The target is a transcobalamin-like C-terminal domain-containing protein from Cellulomonas sp. KH9, and the sequence used here may be just one domain of it. The binding site combines its first strand with the end of a helix and nearby loops.

Target sequence: MSVHLRSDGDLSALEVLEKSGIDYAVQGEGANAFVTGVAGYAPADDEFWALYVDGVASTVGAGSVSVEVGATIEWRLEAIE

Starting minibinder, 64 residues long: GEKLNNFEIIVRRVKEVDGLKIVDPNRPVYRAETVEELRKILEEVREMKEKSGDDYIIEIFLLQ

At the start, the binder's fourth strand pairs with the target's first: binder Ile58, Ile60 and Leu62 form backbone hydrogen bonds along target Ser2 and His4. From the binder's helix, Val35 rests against target Gly21, Leu42 touches target Met1, and Arg39 forms a salt bridge with target Asp23.

All structures and outcomes here are computed predictions, untested by experiment. Each round swaps one or more binder residues in the current lead, the best design so far.

## Round 1: Glu59 to Thr

Against the starting design, Glu59 to Thr is predicted to give a poorer binder. Glu59, on the pairing strand, lies against target His4, whereas the variant cannot be placed reliably on the target. Threonine generally suits strands, so strand preference alone seems insufficient here. Glu59 stays.

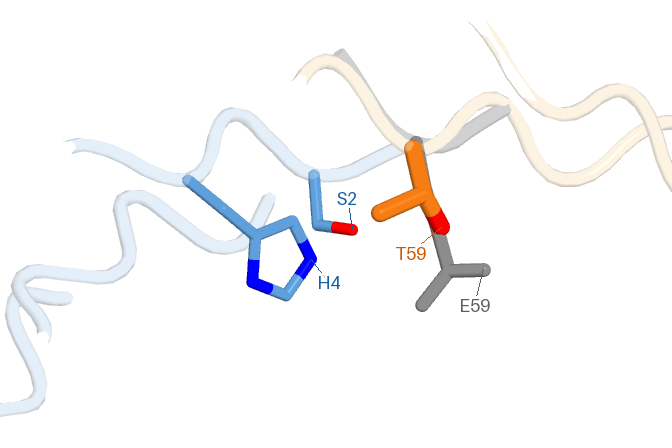
Glu59 to Thr overlaid on the earlier pose, with the old side chain gray, the new one orange, and target Ser2 and His4 blue. Only one of the repeated predictions is pictured each time, with dashes for its possible hydrogen bonds; only those that persist from model to model count as bonds in the text.

## Round 2: Gln64 to Ser

With Gln64 to Ser, predicted binding holds about steady. Neither side chain at the binder's C-terminus keeps a contact with the target, which fits the neutral result. The lead is unchanged.

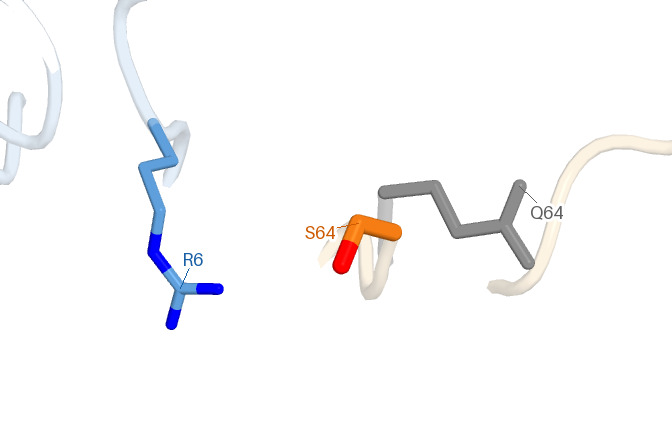
Gln64 to Ser, shown with target Arg6.

## Round 3: Leu38 to Gln and Ile58 to Met

The variant pairing Leu38 to Gln with Ile58 to Met loses to the current lead on predicted affinity. Leu38, in the helix, only grazes target Ile22, while Ile58 sits against target Met1 and pairs with target Ser2. No dependable binding mode emerges afterward. Either a polar residue in the helix or a more flexible one on the strand could be responsible, and both are dropped.

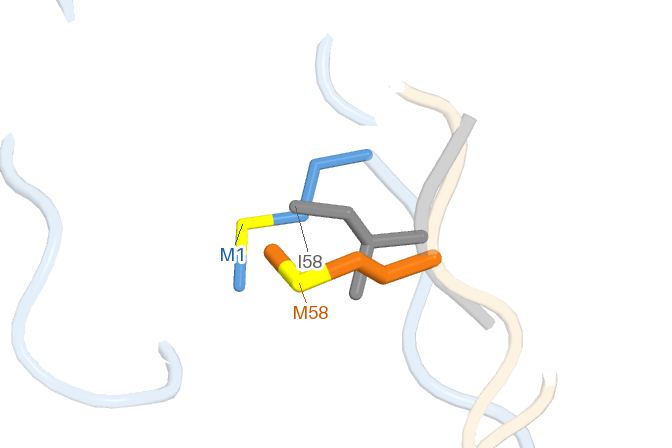
Ile58 to Met overlaid on the earlier pose, beside target Met1.

## Round 4: Phe61 to Ser

The Phe61 to Ser variant is modelled as a weaker binder than the current lead. Phe61 leans from the pairing strand onto target His4, and with serine the binder's position becomes uncertain. A small hydroxyl probably cannot replace the ring's broad packing surface, so Phe61 remains.

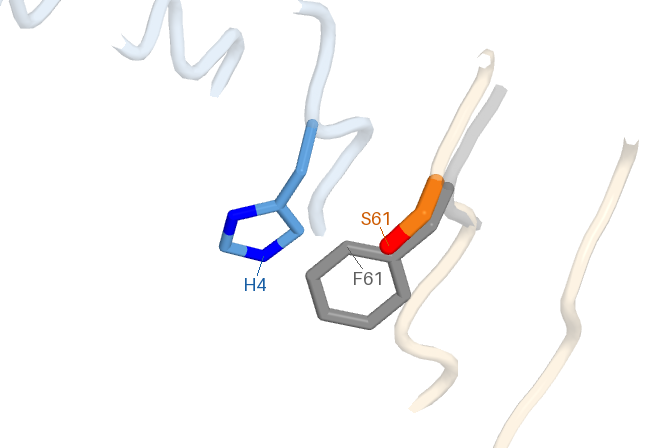
Phe61 to Ser superimposed on the earlier pose, with target His4.

## Round 5: Ile60 to Met

If the binder takes Ile60 to Met, the complex is expected to be less stable. Ile60 sits mid-strand, bonding to the backbone of target Ser2 and His4 and nestling against target Val3. The variant finds no convincing fit and is discarded. Methionine is also hydrophobic, which suggests that isoleucine's branched shape matters.

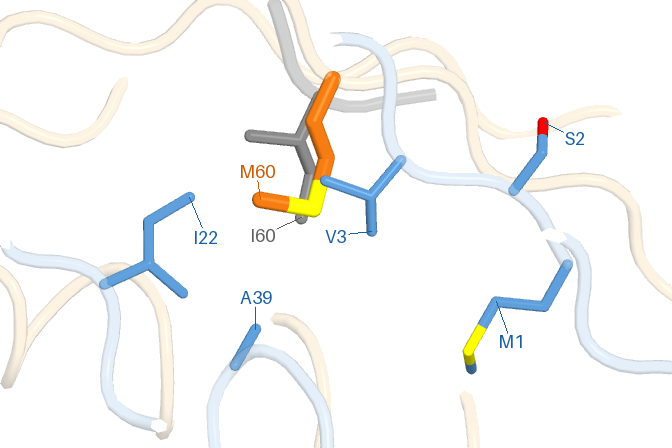
Ile60 to Met among target Met1, Ser2, Val3, Ile22 and Ala39.

## Round 6: Gln64 to Asn

Against the current lead, Gln64 to Asn is predicted to give a better binder. The terminal amide side chain becomes one carbon shorter, but neither version engages the target consistently, so contacts do not explain the gain. Asn64 is carried forward.

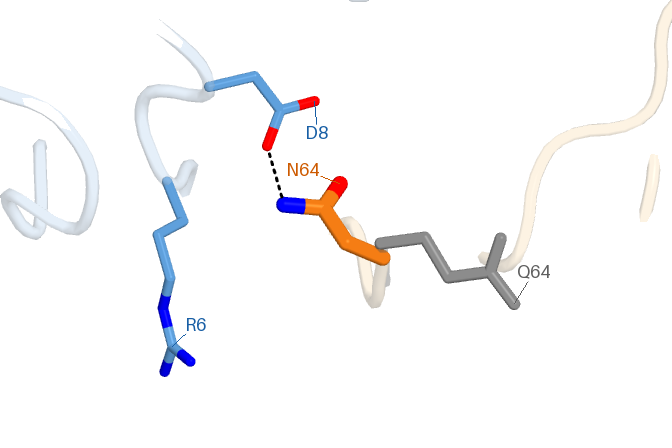
Gln64 to Asn, shown with target Arg6 and Asp8.

## Round 7: Ile58 to Pro

With Ile58 to Pro, computed binding improves. In the current lead, Ile58 holds only its backbone hydrogen bond to target Ser2. Proline keeps that bond and adds packing against target Met1. Proline often disrupts strands because it lacks a backbone NH, but its carbonyl can still accept a hydrogen bond, and its ring may steady this part of the strand. Pro58 joins the lead.

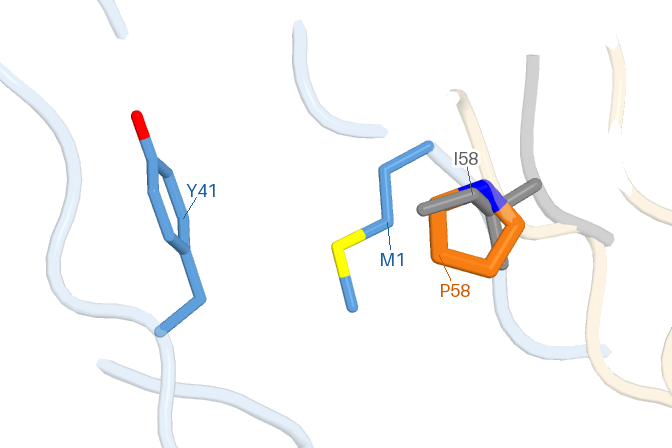
Ile58 to Pro, with target Met1 and Tyr41.

## Round 8: Pro58 to Lys and Glu59 to Tyr

Combining Pro58 to Lys with Glu59 to Tyr loses heavily on predicted affinity. Beforehand, Pro58 engages target Met1 and Ser2, and Glu59 just brushes that serine. Afterward, the binder has no well-defined placement. Losing the rigid ring or adding a bulky neighbor could each upset the strand pairing. Neither swap is kept.

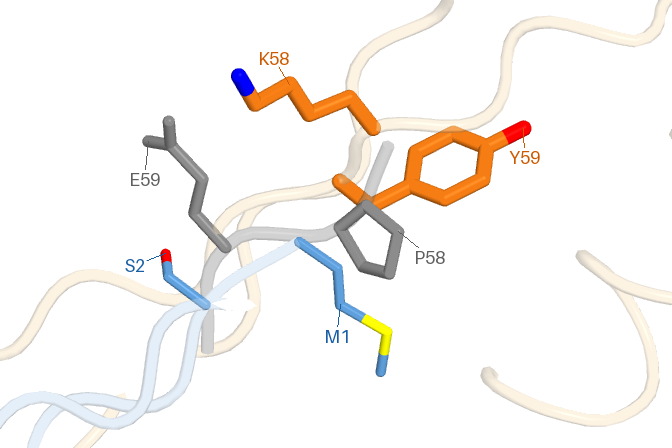
Pro58 to Lys and Glu59 to Tyr overlaid on the earlier pose, with target Met1 and Ser2.

## Round 9: Ile10 to Arg and Glu59 to Asp

The variant carrying Ile10 to Arg and Glu59 to Asp is predicted to bind more strongly than the current lead. Position 10, on the binder's first strand, has no lasting target contact in either form. Where Glu59 hardly met target Ser2, Asp59 hydrogen-bonds to both its backbone and its side chain, and binder Pro58 gains contact with target Tyr41. The shorter acid offers a plausible explanation, although neither swap is tested alone. Both enter the lead.

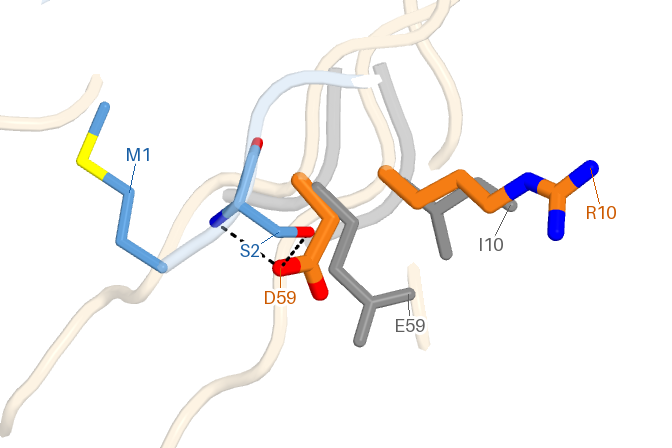
Glu59 to Asp and Ile10 to Arg, with target Met1 and Ser2.

## Round 10: Leu62 to Arg

With Leu62 to Arg, the complex is expected to be about as stable as before. Arginine preserves the backbone bond to target His4 and the packing against target Leu5 and Ser20, perhaps because its hydrocarbon stem stands in for leucine. The lead retains Leu62.

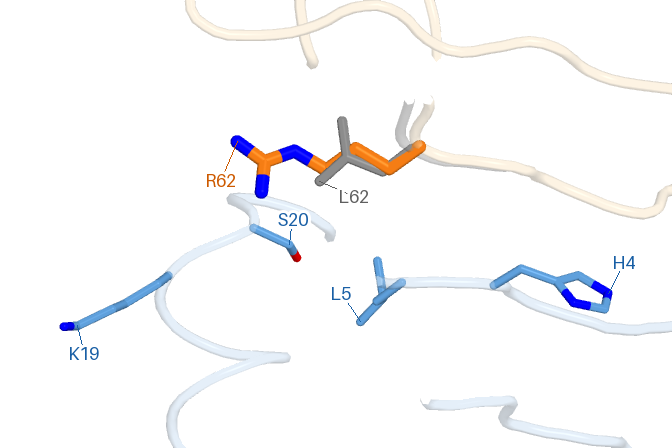
Leu62 to Arg, with target His4, Leu5, Lys19 and Ser20.

## Round 11: Arg39 to His and Pro58 to Lys

Together, Arg39 to His and Pro58 to Lys are predicted to give a far poorer binder. His39 still touches target Asp23, but the salt bridge is gone, as fits a shorter, mostly neutral side chain. Lys58 holds on to target Met1 and Ser2 but not Tyr41.

Elsewhere, binder Asp59 gains a hydrogen bond to target His4, while binder Val35, Arg46 and Ile57 lose target Gly21, Tyr41 and Met1, respectively. Both swaps are rejected. Lys58 has now appeared in two large losses, but never alone, so its share is unknown.

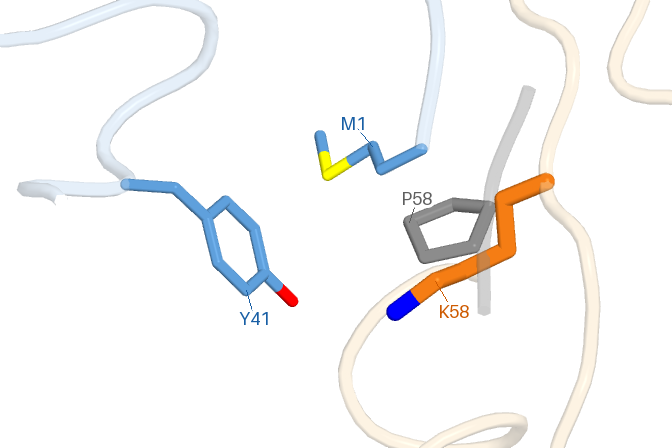
Pro58 to Lys, with target Met1 and Tyr41.

## Round 12: Leu42 to Ala

With Leu42 to Ala, modelled binding deteriorates. In the current lead, this helix leucine fits against target Ala39 and Tyr41. Alanine makes a backbone hydrogen bond to that tyrosine, which apparently does not repay the lost hydrophobic packing. Leu42 stays.

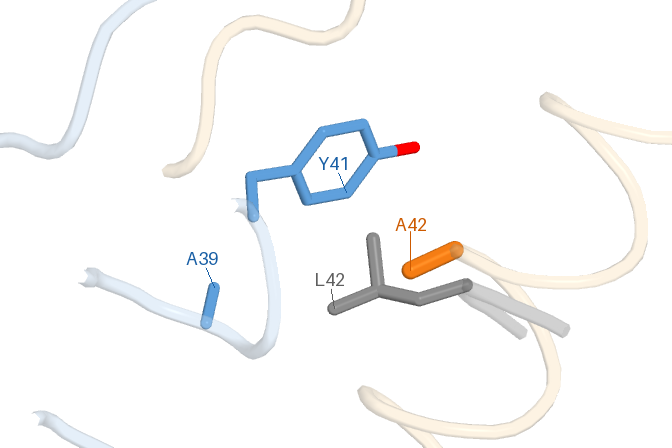
Leu42 to Ala, with target Ala39 and Tyr41.

## Round 13: Arg46 to Lys

The Arg46 to Lys variant roughly ties with the current lead on predicted affinity. Both long, positive side chains reach from the helix to target Tyr41. Lysine adds a hydrogen bond to the backbone of target Gly40, but an extra bond need not bring a net gain. Arg46 is retained.

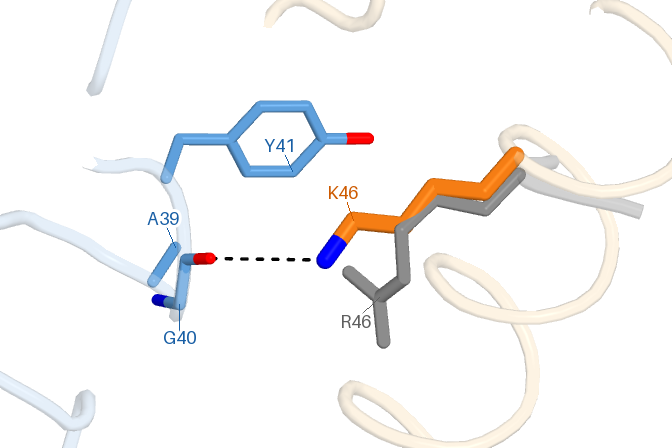
Arg46 to Lys, with target Ala39, Gly40 and Tyr41.

## Round 14: Val35 to Tyr

The Val35 to Tyr variant is computed to be a much weaker binder. Valine sits against target Gly21, whereas tyrosine contacts target Ile22 and Asp23 and hydrogen-bonds to the latter's backbone. Meanwhile, binder Ile57 loses target Met1 and binder Pro58 loses target Tyr41. The large ring probably shifts the binder, spoiling the fit elsewhere. Val35 stays.

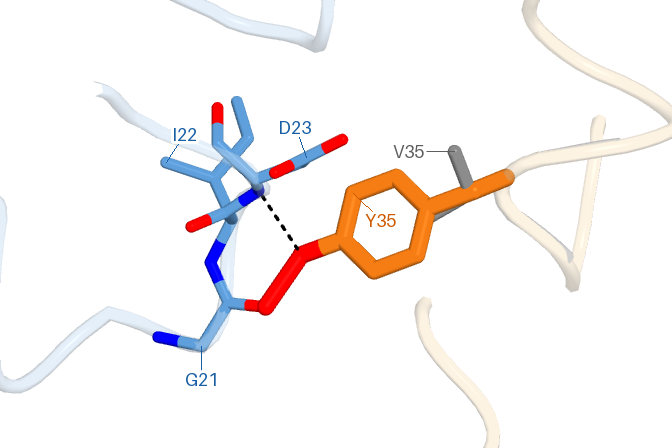
Val35 to Tyr with the old binder overlaid on the new pose, beside target Gly21, Ile22 and Asp23.

## Round 15: Asn5 to Lys

If the binder acquires Asn5 to Lys, the complex is expected to be more stable. Asn5, in a loop, only skims target Ser20, while lysine hydrogen-bonds to the backbone of target Lys19. Its reach and positive charge may suit the end of the target's helix, where carbonyls tend to be exposed. Lys5 is adopted.

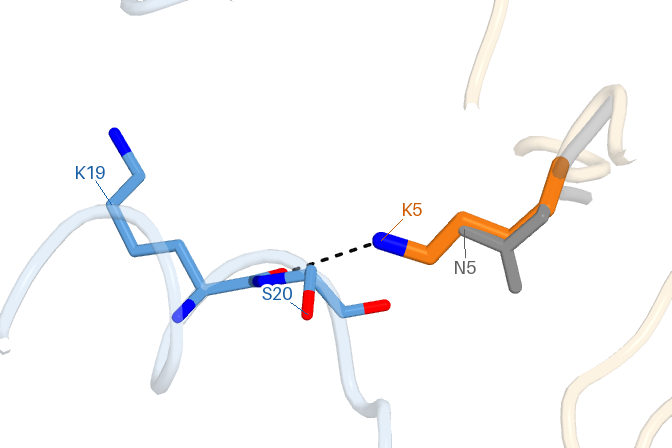
Asn5 to Lys, with target Lys19 and Ser20.

## Round 16: Val17 to Ile

Val17 to Ile is predicted to leave binding essentially unchanged. This conservative swap on the binder's first strand involves no persistent target contact before or after, and it is not kept.

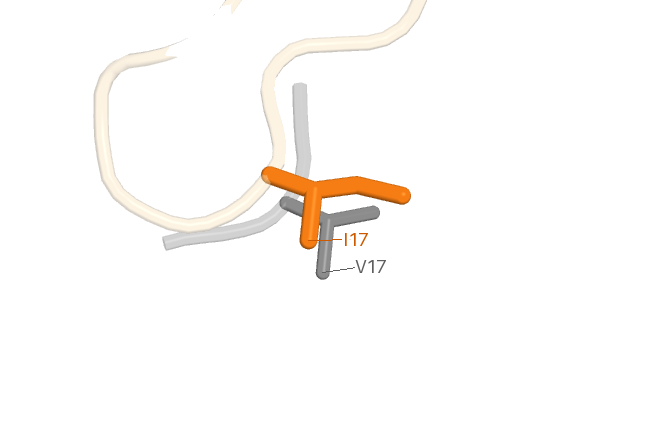
Val17 to Ile, with no target residue close enough to draw.

## Round 17: Arg27 to Pro and Glu36 to Ser

With Arg27 to Pro and Glu36 to Ser, predicted binding declines. Neither the loop position 27 nor the helix position 36 holds a target contact in either design, so any cause is likely indirect. Proline might strain the loop, or serine weaken the helix. Both are dropped.

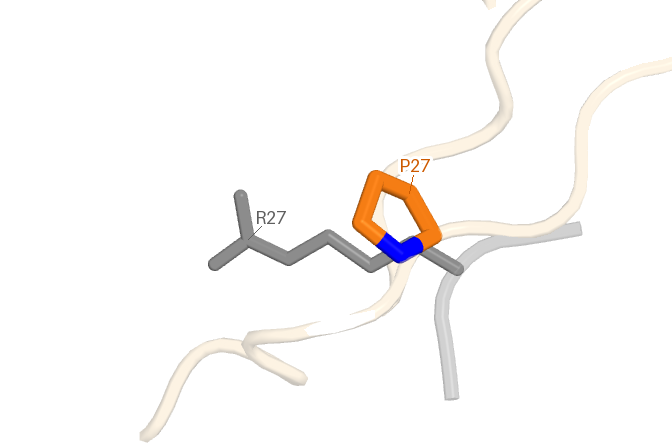
Arg27 to Pro, with no target residue near enough to show.

## Round 18: Leu20 to Val

The Leu20 to Val variant comes out about level with the current lead on predicted affinity. Both residues are hydrophobic, and neither engages the target steadily from the binder's second strand. Leu20 remains.

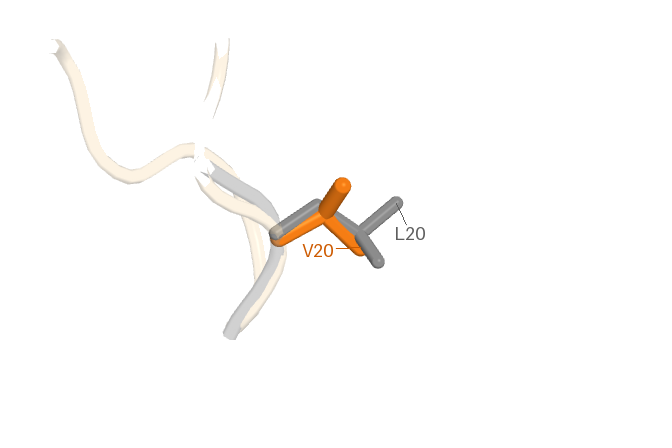
Leu20 to Val, with no target residue within drawing range.

## What this target wants

The best design is the lead from round 15, carrying Asn5 to Lys, Ile10 to Arg, Ile58 to Pro, Glu59 to Asp and Gln64 to Asn. It is predicted to bind far better than the start, and its interface is modelled with confidence.

Final sequence: GEKLKNFEIRVRRVKEVDGLKIVDPNRPVYRAETVEELRKILEEVREMKEKSGDDYIPDIFLLN

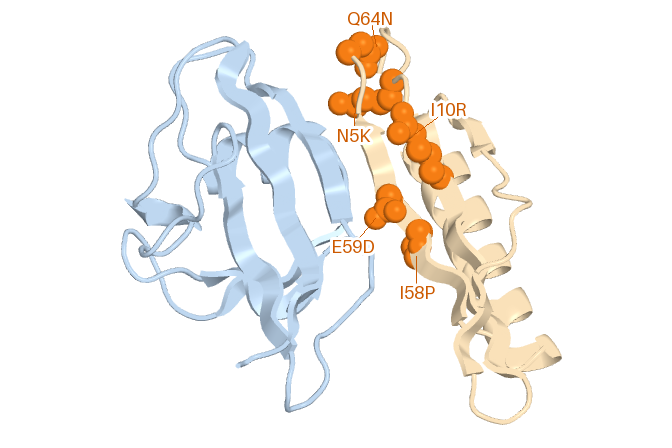
The whole final complex, with the target pale blue, the binder pale orange, and side chains that differ from the start as orange spheres.

The predictions favor a binder strand paired with target Ser2 and His4. Along it, they prefer rigid Pro58 against target Met1 and Tyr41, branched Ile60 against target Val3, and aromatic Phe61 against target His4. Short, acidic Asp59 bonds to target Ser2, though its benefit is not separated from that of binder Arg10. Binder position 62 accepts leucine or arginine.

Around that strand, the favored binder has compact Val35 at target Gly21, positive Arg39 at target Asp23, leucine rather than alanine at position 42, and arginine or lysine at position 46 beside target Tyr41. Binder Lys5 reaches the backbone of target Lys19, and binder Phe7, never varied, covers target Ile22.

The predictions disfavor a bulky ring at binder position 35, small residues at 42 or 61, threonine at 59 and methionine at 60. Lysine at 58 and histidine at 39 are suspect, though tried only in combinations. New local contacts can accompany a worse predicted complex, so judge each swap by the whole interface.